Student: The target is a DUF4254 domain-containing protein from Mycobacteriaceae.

Target sequence: MHADPSAGDGSQEIAATRAALLRRAYEGEIIGCAMYGEMLDGNAYPETTALRLLYDIERITADALAPLITRYGVPVSDDDAAREGRRLAATLAGRPWKEMWMDVIRLADDYLTDFRLLVDVLDGEEAAVGRQVVAHEEALIAFAHHEIDEAGDALAPLEDYRRRYAVNPPSLSVN

Starting binder sequence: NEEVIRSFREVVRGGDYTLEEIAAYYRAAKRMAKEHPGNPRIKRFYSDVQKVLARQVNRSFREYARRFR

A model of the two together, with the target as the first chain:
Amino acid sequence: MHADPSAGDGSQEIAATRAALLRRAYEGEIIGCAMYGEMLDGNAYPETTALRLLYDIERITADALAPLITRYGVPVSDDDAAREGRRLAATLAGRPWKEMWMDVIRLADDYLTDFRLLVDVLDGEEAAVGRQVVAHEEALIAFAHHEIDEAGDALAPLEDYRRRYAVNPPSLSVN
Amino acid sequence: NEEVIRSFREVVRGGDYTLEEIAAYYRAAKRMAKEHPGNPRIKRFYSDVQKVLARQVNRSFREYARRFR
Repeated sequence: MHADPSAGDGSQEIAATRAALLRRAYEGEIIGCAMYGEMLDGNAYPETTALRLLYDIERITADALAPLITRYGVPVSDDDAAREGRRLAATLAGRPWKEMWMDVIRLADDYLTDFRLLVDVLDGEEAAVGRQVVAHEEALIAFAHHEIDEAGDALAPLEDYRRRYAVNPPSLSVN
Repeated sequence: NEEVIRSFREVVRGGDYTLEEIAAYYRAAKRMAKEHPGNPRIKRFYSDVQKVLARQVNRSFREYARRFR
């Protein structure tokens, strides 16, 4: 009656899935940092306040993910991801700002599904990091819609994300 | 619980399902396994859902490298 226990359960599949989702999330943030950084450095768009804020929130989210990358031994390449981000910036350089955001929204919906699944395969405090990744993608989508529709305060969703998730320095009132 | 397991088998047999659909079954299976930790039918369902989910995530990743135009 005793079969090989590892042959019949899905725990190795879930561990691999968790690692793959963590890698996708983390390298996606590094791609974003490098992409927005390259756009800023190259003066690709006059919307520099937006680009700096987009860069900041990619960094914040990458920093939140980094401990999980280490804990689960997830194989990532910051250098390859950064190179891809710079390549994407070069690809986008000639496109009008609004048209770029129309394309980004299509990709963001696919990422949002994956990031919601990341929450499902994490537990406890780690799931809170997953929810932060989801909140980042939702803020990006909201910003992109405002840019496309030219309505409302487009930066507010990004500013709200940064305010909520920026790392605060330790309090000086404690030992 | 039997309705969820039967529904899953029908969806998988049909072959035309989304990552979102399988993620929903994963959440249900995880909850059912917590509620009934010794139930071998629920353990088997949870294991089956985990395997299908992993395959669907791998399919999604092949689309990740889609290029901007």

All structures and binding outcomes here are a model's predictions, not measurements.

What does the replacement A54L do to the binder?

Tutor: By the model, it makes the binder more likely to bind. In the binder's third helix, A54 touches only target E13, whereas leucine also reaches A16 and T17. Nearby, binder L53 picks up T17 as V57 lets it go, Q50 loses a hydrogen bond to the backbone of target G10, and K51 loses touch with G10. The larger nonpolar side chain probably covers enough of the target helix to outweigh those losses. This variant becomes the running best.

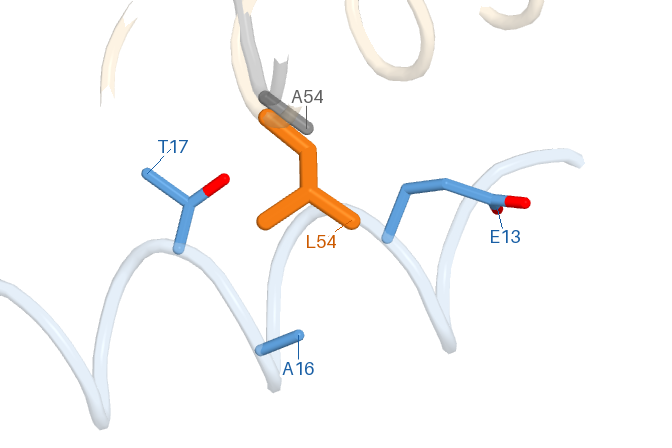
A54L is shown beside target E13, A16 and T17, with the old side chain gray, the new one orange and target residues blue. The close-ups each come from a single predicted structure, whose polar contacts are dashed; the description keeps to bonds found in a majority of the models.

Student: What about F68W, in the binder's tail?

Tutor: The predicted chance of binding stays about the same. Phenylalanine rests against target L88 and L107, and tryptophan keeps only L107. The bigger ring finds no new partner, and the running best keeps F68.

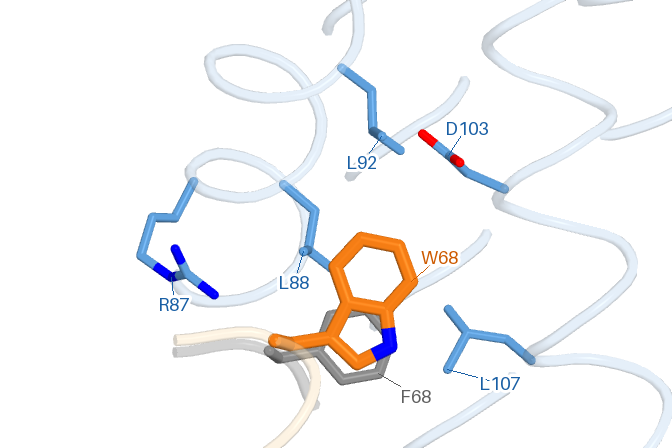
F68W is shown with target R87, L88, L92, D103 and L107.

Student: How does K30N+Y64V fare?

Tutor: The model rates it less likely to bind. K30, in the binder's second helix, forms a salt bridge with target D123 and a hydrogen bond to the backbone of D120, while the shorter, neutral asparagine holds no lasting contact. In the tail, Y64 lies against target R24 and D110 and hydrogen-bonds to the D110 backbone, but valine merely touches D110. Either loss could explain the result, and neither replacement is kept.

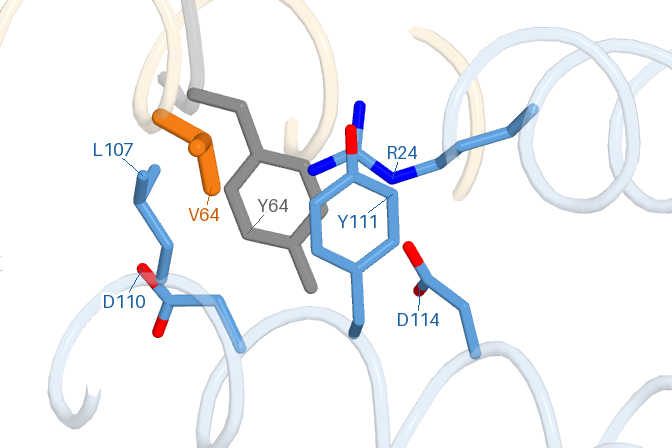
Y64V is shown with target R24, L107, D110, Y111 and D114.

Student: What happens with Y26D?

Tutor: Binding becomes far less likely, and the model cannot place the binder with confidence. The tyrosine, in the second helix, lies against target I14, D120 and V121. Aspartate removes a broad ring from a partly nonpolar patch and would bring a negative charge near D120. That is a plausible cause, though there are no reliable new contacts to inspect. Y26 stays.

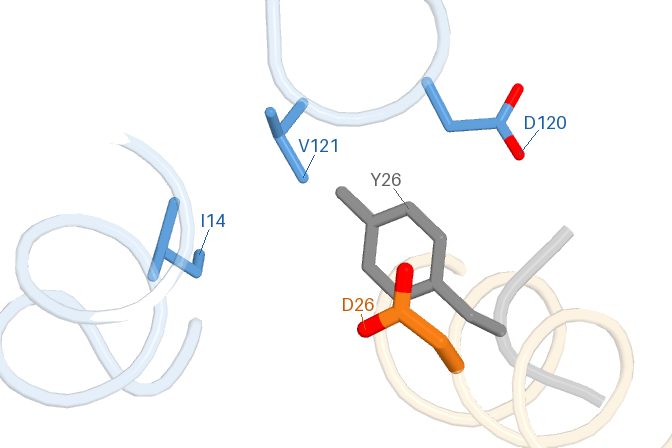
Y26D is shown with target I14, D120 and V121.

Student: And K43G+K51R, both in the third helix?

Tutor: This variant is about as likely to bind as the running best, by the model. Position 43 has no persistent target contact as either lysine or glycine. At 51, arginine leans on target E13 just as lysine does, which suits the swap of one long, positive side chain for another. Binder S47 loses its contact with target D9, with no evident cost overall. The pair is not carried forward.

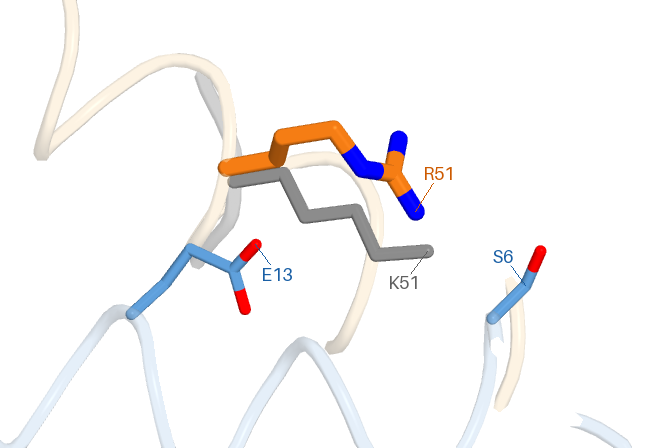
K51R is shown with target S6 and E13.

Student: What does K51N do at that same position?

Tutor: It leaves the binder far less likely to bind, according to the model. Lysine lies against target E13, but asparagine only grazes it. Since the variant with arginine holds up, the position seems to need length, positive charge or both beside this glutamate. Asparagine is also a poorer helix former, which may add to a drop that is large for so small a change in contacts. K51 remains.

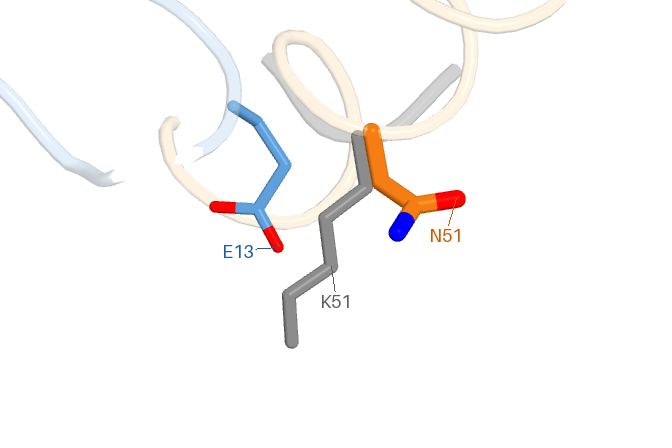
K51N is shown with target E13.

Student: Further along that helix, what comes of V57I?

Tutor: The prediction is that it is less likely to bind. In the running best, valine touches target L21, and isoleucine touches both L21 and L117. An added nonpolar contact would normally seem helpful, so the contacts do not explain this outcome. The running best keeps valine.

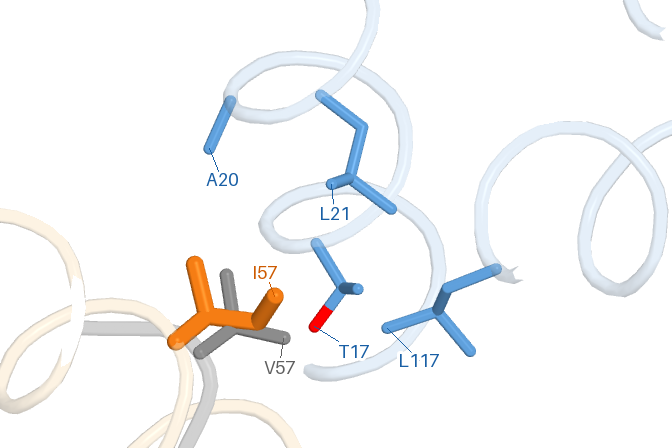
V57I is shown with target T17, A20, L21 and L117.

Student: How does Y26E compare with the running best?

Tutor: It is far less likely to bind, by the model, which again finds no placement it can trust. Glutamate reaches further than aspartate, but it carries the same charge and has no ring to lay over target I14, D120 and V121. Both acidic replacements point to a site that needs nonpolar bulk, resists negative charge, or both. Tyrosine is retained.

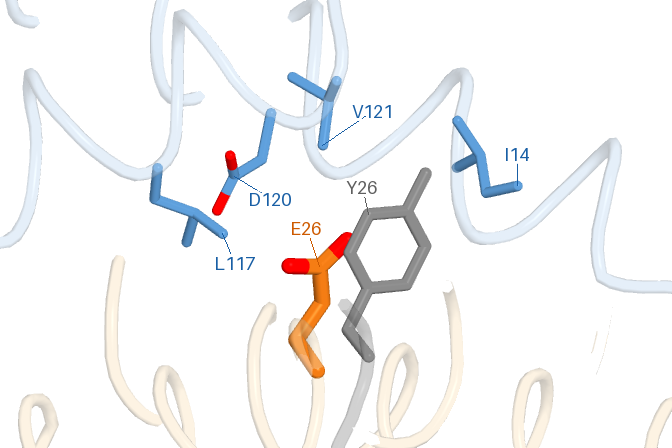
Y26E is shown with target I14, L117, D120 and V121.

Student: What is the outcome for Y64R?

Tutor: The model finds this variant more likely to bind. Tyrosine contacts target R24 and D110, with a hydrogen bond to the D110 backbone. Arginine still lies against D110 and forms salt bridges with D110 and D114, while binder F61 gains contact with D114. The new positive charge does sit close to target R24, but pairing with the aspartates appears to outweigh that repulsion. Y64R joins A54L in the running best.

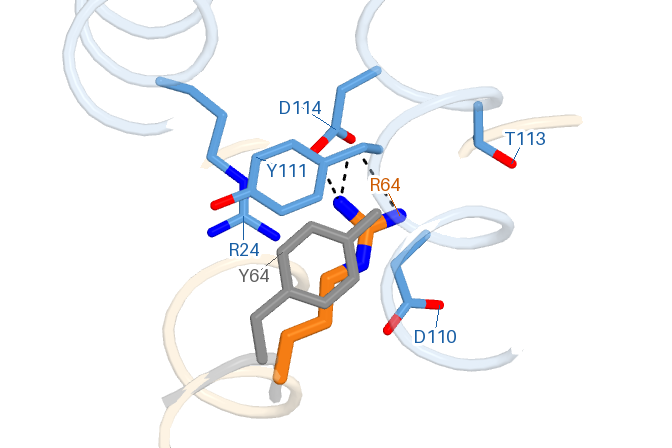
Y64R is shown with target R24, D110, Y111, T113 and D114.

Student: What about F61W, near the end of the third helix?

Tutor: Here the modelled likelihood of binding falls. Phenylalanine sits against target A20, R24 and D114. Tryptophan keeps R24 and reaches Y111, but gives up A20 and D114. The binder shifts on the target, and the backbone of its V57 gains a hydrogen bond to R24. The larger ring probably does not fit where phenylalanine does, and the new contacts seem not to compensate. F61 stays.

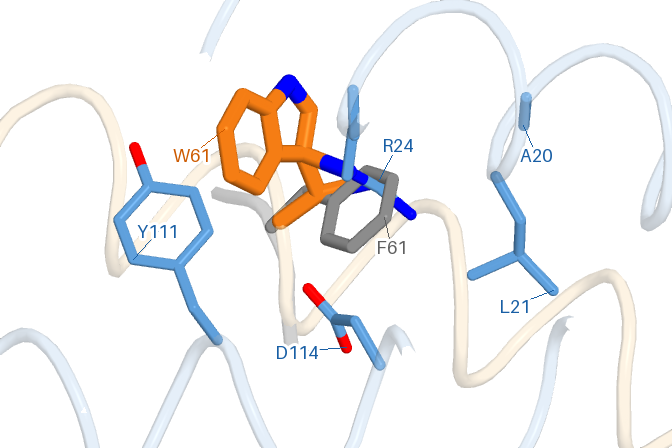
F61W is shown with target A20, L21, R24, Y111 and D114.

Student: What does Y26F give?

Tutor: By the model, binding is about as likely as before. Phenylalanine meets the same target residues as tyrosine: I14, D120 and V121. Taken with the acidic replacements, this suggests that the ring does the work and the hydroxyl is dispensable. With nothing gained, the running best keeps tyrosine.

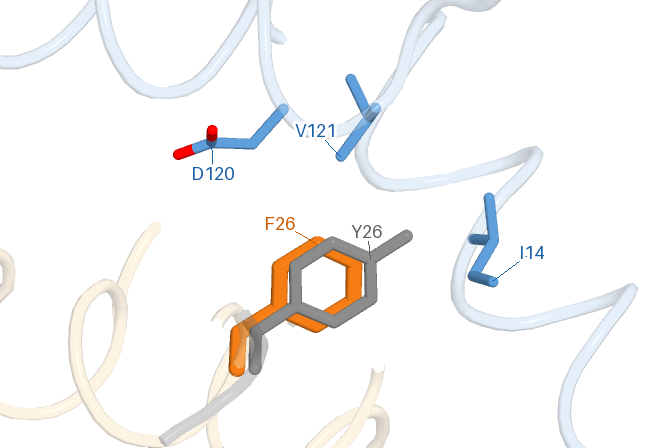
Y26F is shown with target I14, D120 and V121.

Student: And R44Y+L53W, in the third helix?

Tutor: That variant is predicted to be far less likely to bind. Position 44 makes no lasting target contact before or after. L53 touches target T17 and L117, and tryptophan extends to I14 and V121 as well, where binder Y26 already sits. The binder moves: its L54, V57 and F61 gain target I14, L117 and L21 respectively, but Y26 loses V121, and E20 loses its contact and hydrogen bond with target T113. Crowding by tryptophan is a reasonable guess, though a contribution from R44Y cannot be excluded. Both are dropped.

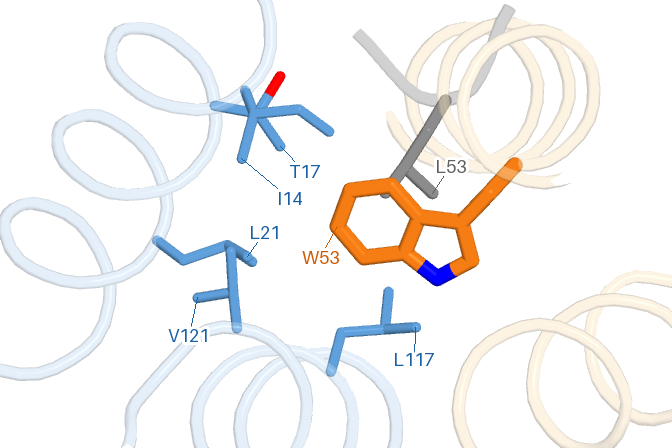
L53W is shown with target I14, T17, L21, L117 and V121.

Student: What happens with K34R, in the second helix?

Tutor: The model sees essentially no change in how likely it is to bind. Neither lysine nor arginine keeps up a contact with the target, and the charge is the same, so the target probably has little to tell them apart by. K34 remains.

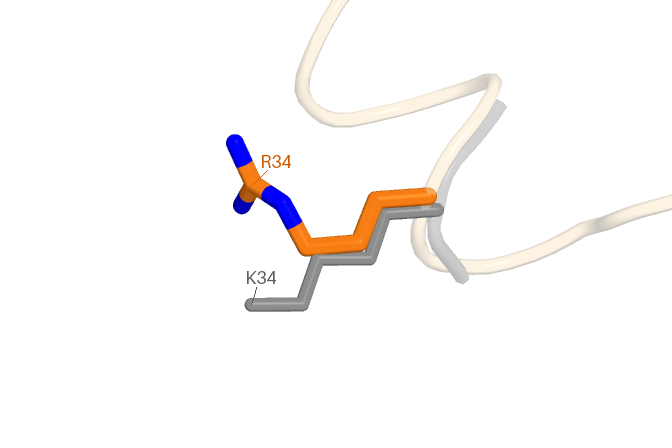
K34R is shown, with no target residue near enough to be drawn.

Student: How does D16N+E20S turn out?

Tutor: It comes out more likely to bind, by the model. Binder position 16, in a loop, has no stable target contact either way. E20, in the second helix, touches and hydrogen-bonds to target T113, which serine only brushes. The binder shifts, and in its tail R67 gains contacts with target L107 and Y111 and a salt bridge with E137, while F68 leaves L107. The benefit may come from that resettled tail, or from shedding negative charge opposite an acidic surface. Neither replacement is tested alone, so the credit cannot be divided, and both enter the running best.

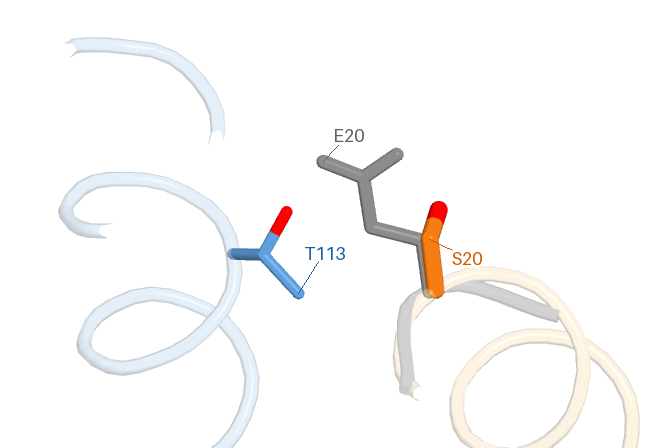
E20S is shown with target T113.

Student: What about A65K, in the tail?

Tutor: Its predicted chance of binding is about level with the running best. Alanine makes only glancing contact with target L107, and lysine ends up near the similarly charged R106. Unlike R64, this positive side chain finds no acidic partner, which may be why it brings no gain. A65 stays.

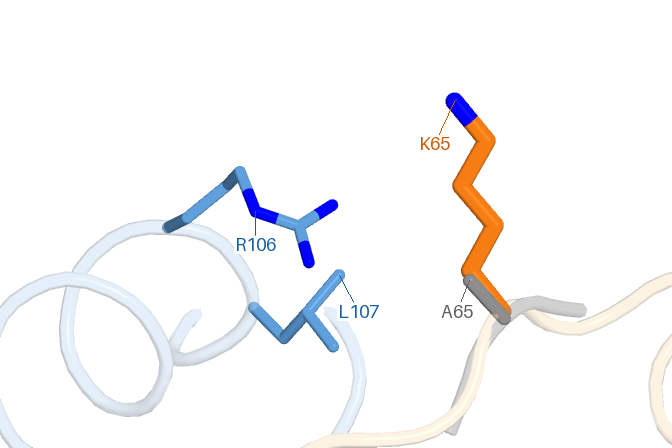
A65K is shown with target R106 and L107.

Student: Which design is best overall?

Tutor: The one carrying D16N+E20S+A54L+Y64R. By the model it is far more likely to bind than the starting binder, and its interface is predicted with confidence.

Final binder sequence: NEEVIRSFREVVRGGNYTLSEIAAYYRAAKRMAKEHPGNPRIKRFYSDVQKVLLRQVNRSFRERARRFR

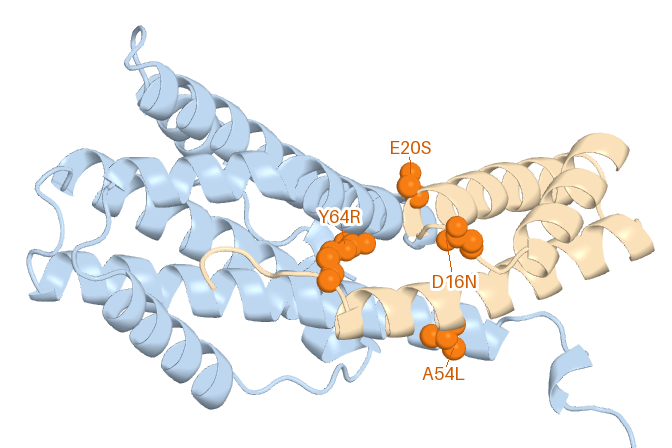
The whole final complex is shown with the target pale blue, the binder pale orange and the side chains that differ from the start as orange spheres.

Student: So what does this target want from a binder?

Tutor: The predictions favor an aromatic ring at binder position 26, tyrosine or phenylalanine, over target I14, D120 and V121. Along the third helix they favor a long, positive side chain at 51 beside target E13, leucine at 54 against E13 and A16, valine at 57, and phenylalanine at 61 against A20 and R24. Binder L19 and L53 add nonpolar contact with target L117.

Positive side chains appear useful where they meet acids: binder R64 with target D110 and D114, R27 with D120, K30 with D123, and R67 with E137, though only R64 is tested alone among these. In the final tail, binder F68 settles against target M35, L92, M100 and V104. The model also prefers the neutral pair N16 and S20 to the original acids.

The predictions argue against acids at 26, asparagine at 51, extra bulk at 57 or 61, and the pairs K30N+Y64V and R44Y+L53W. A larger side chain can touch more of this target and still leave the binder less likely to bind in the model.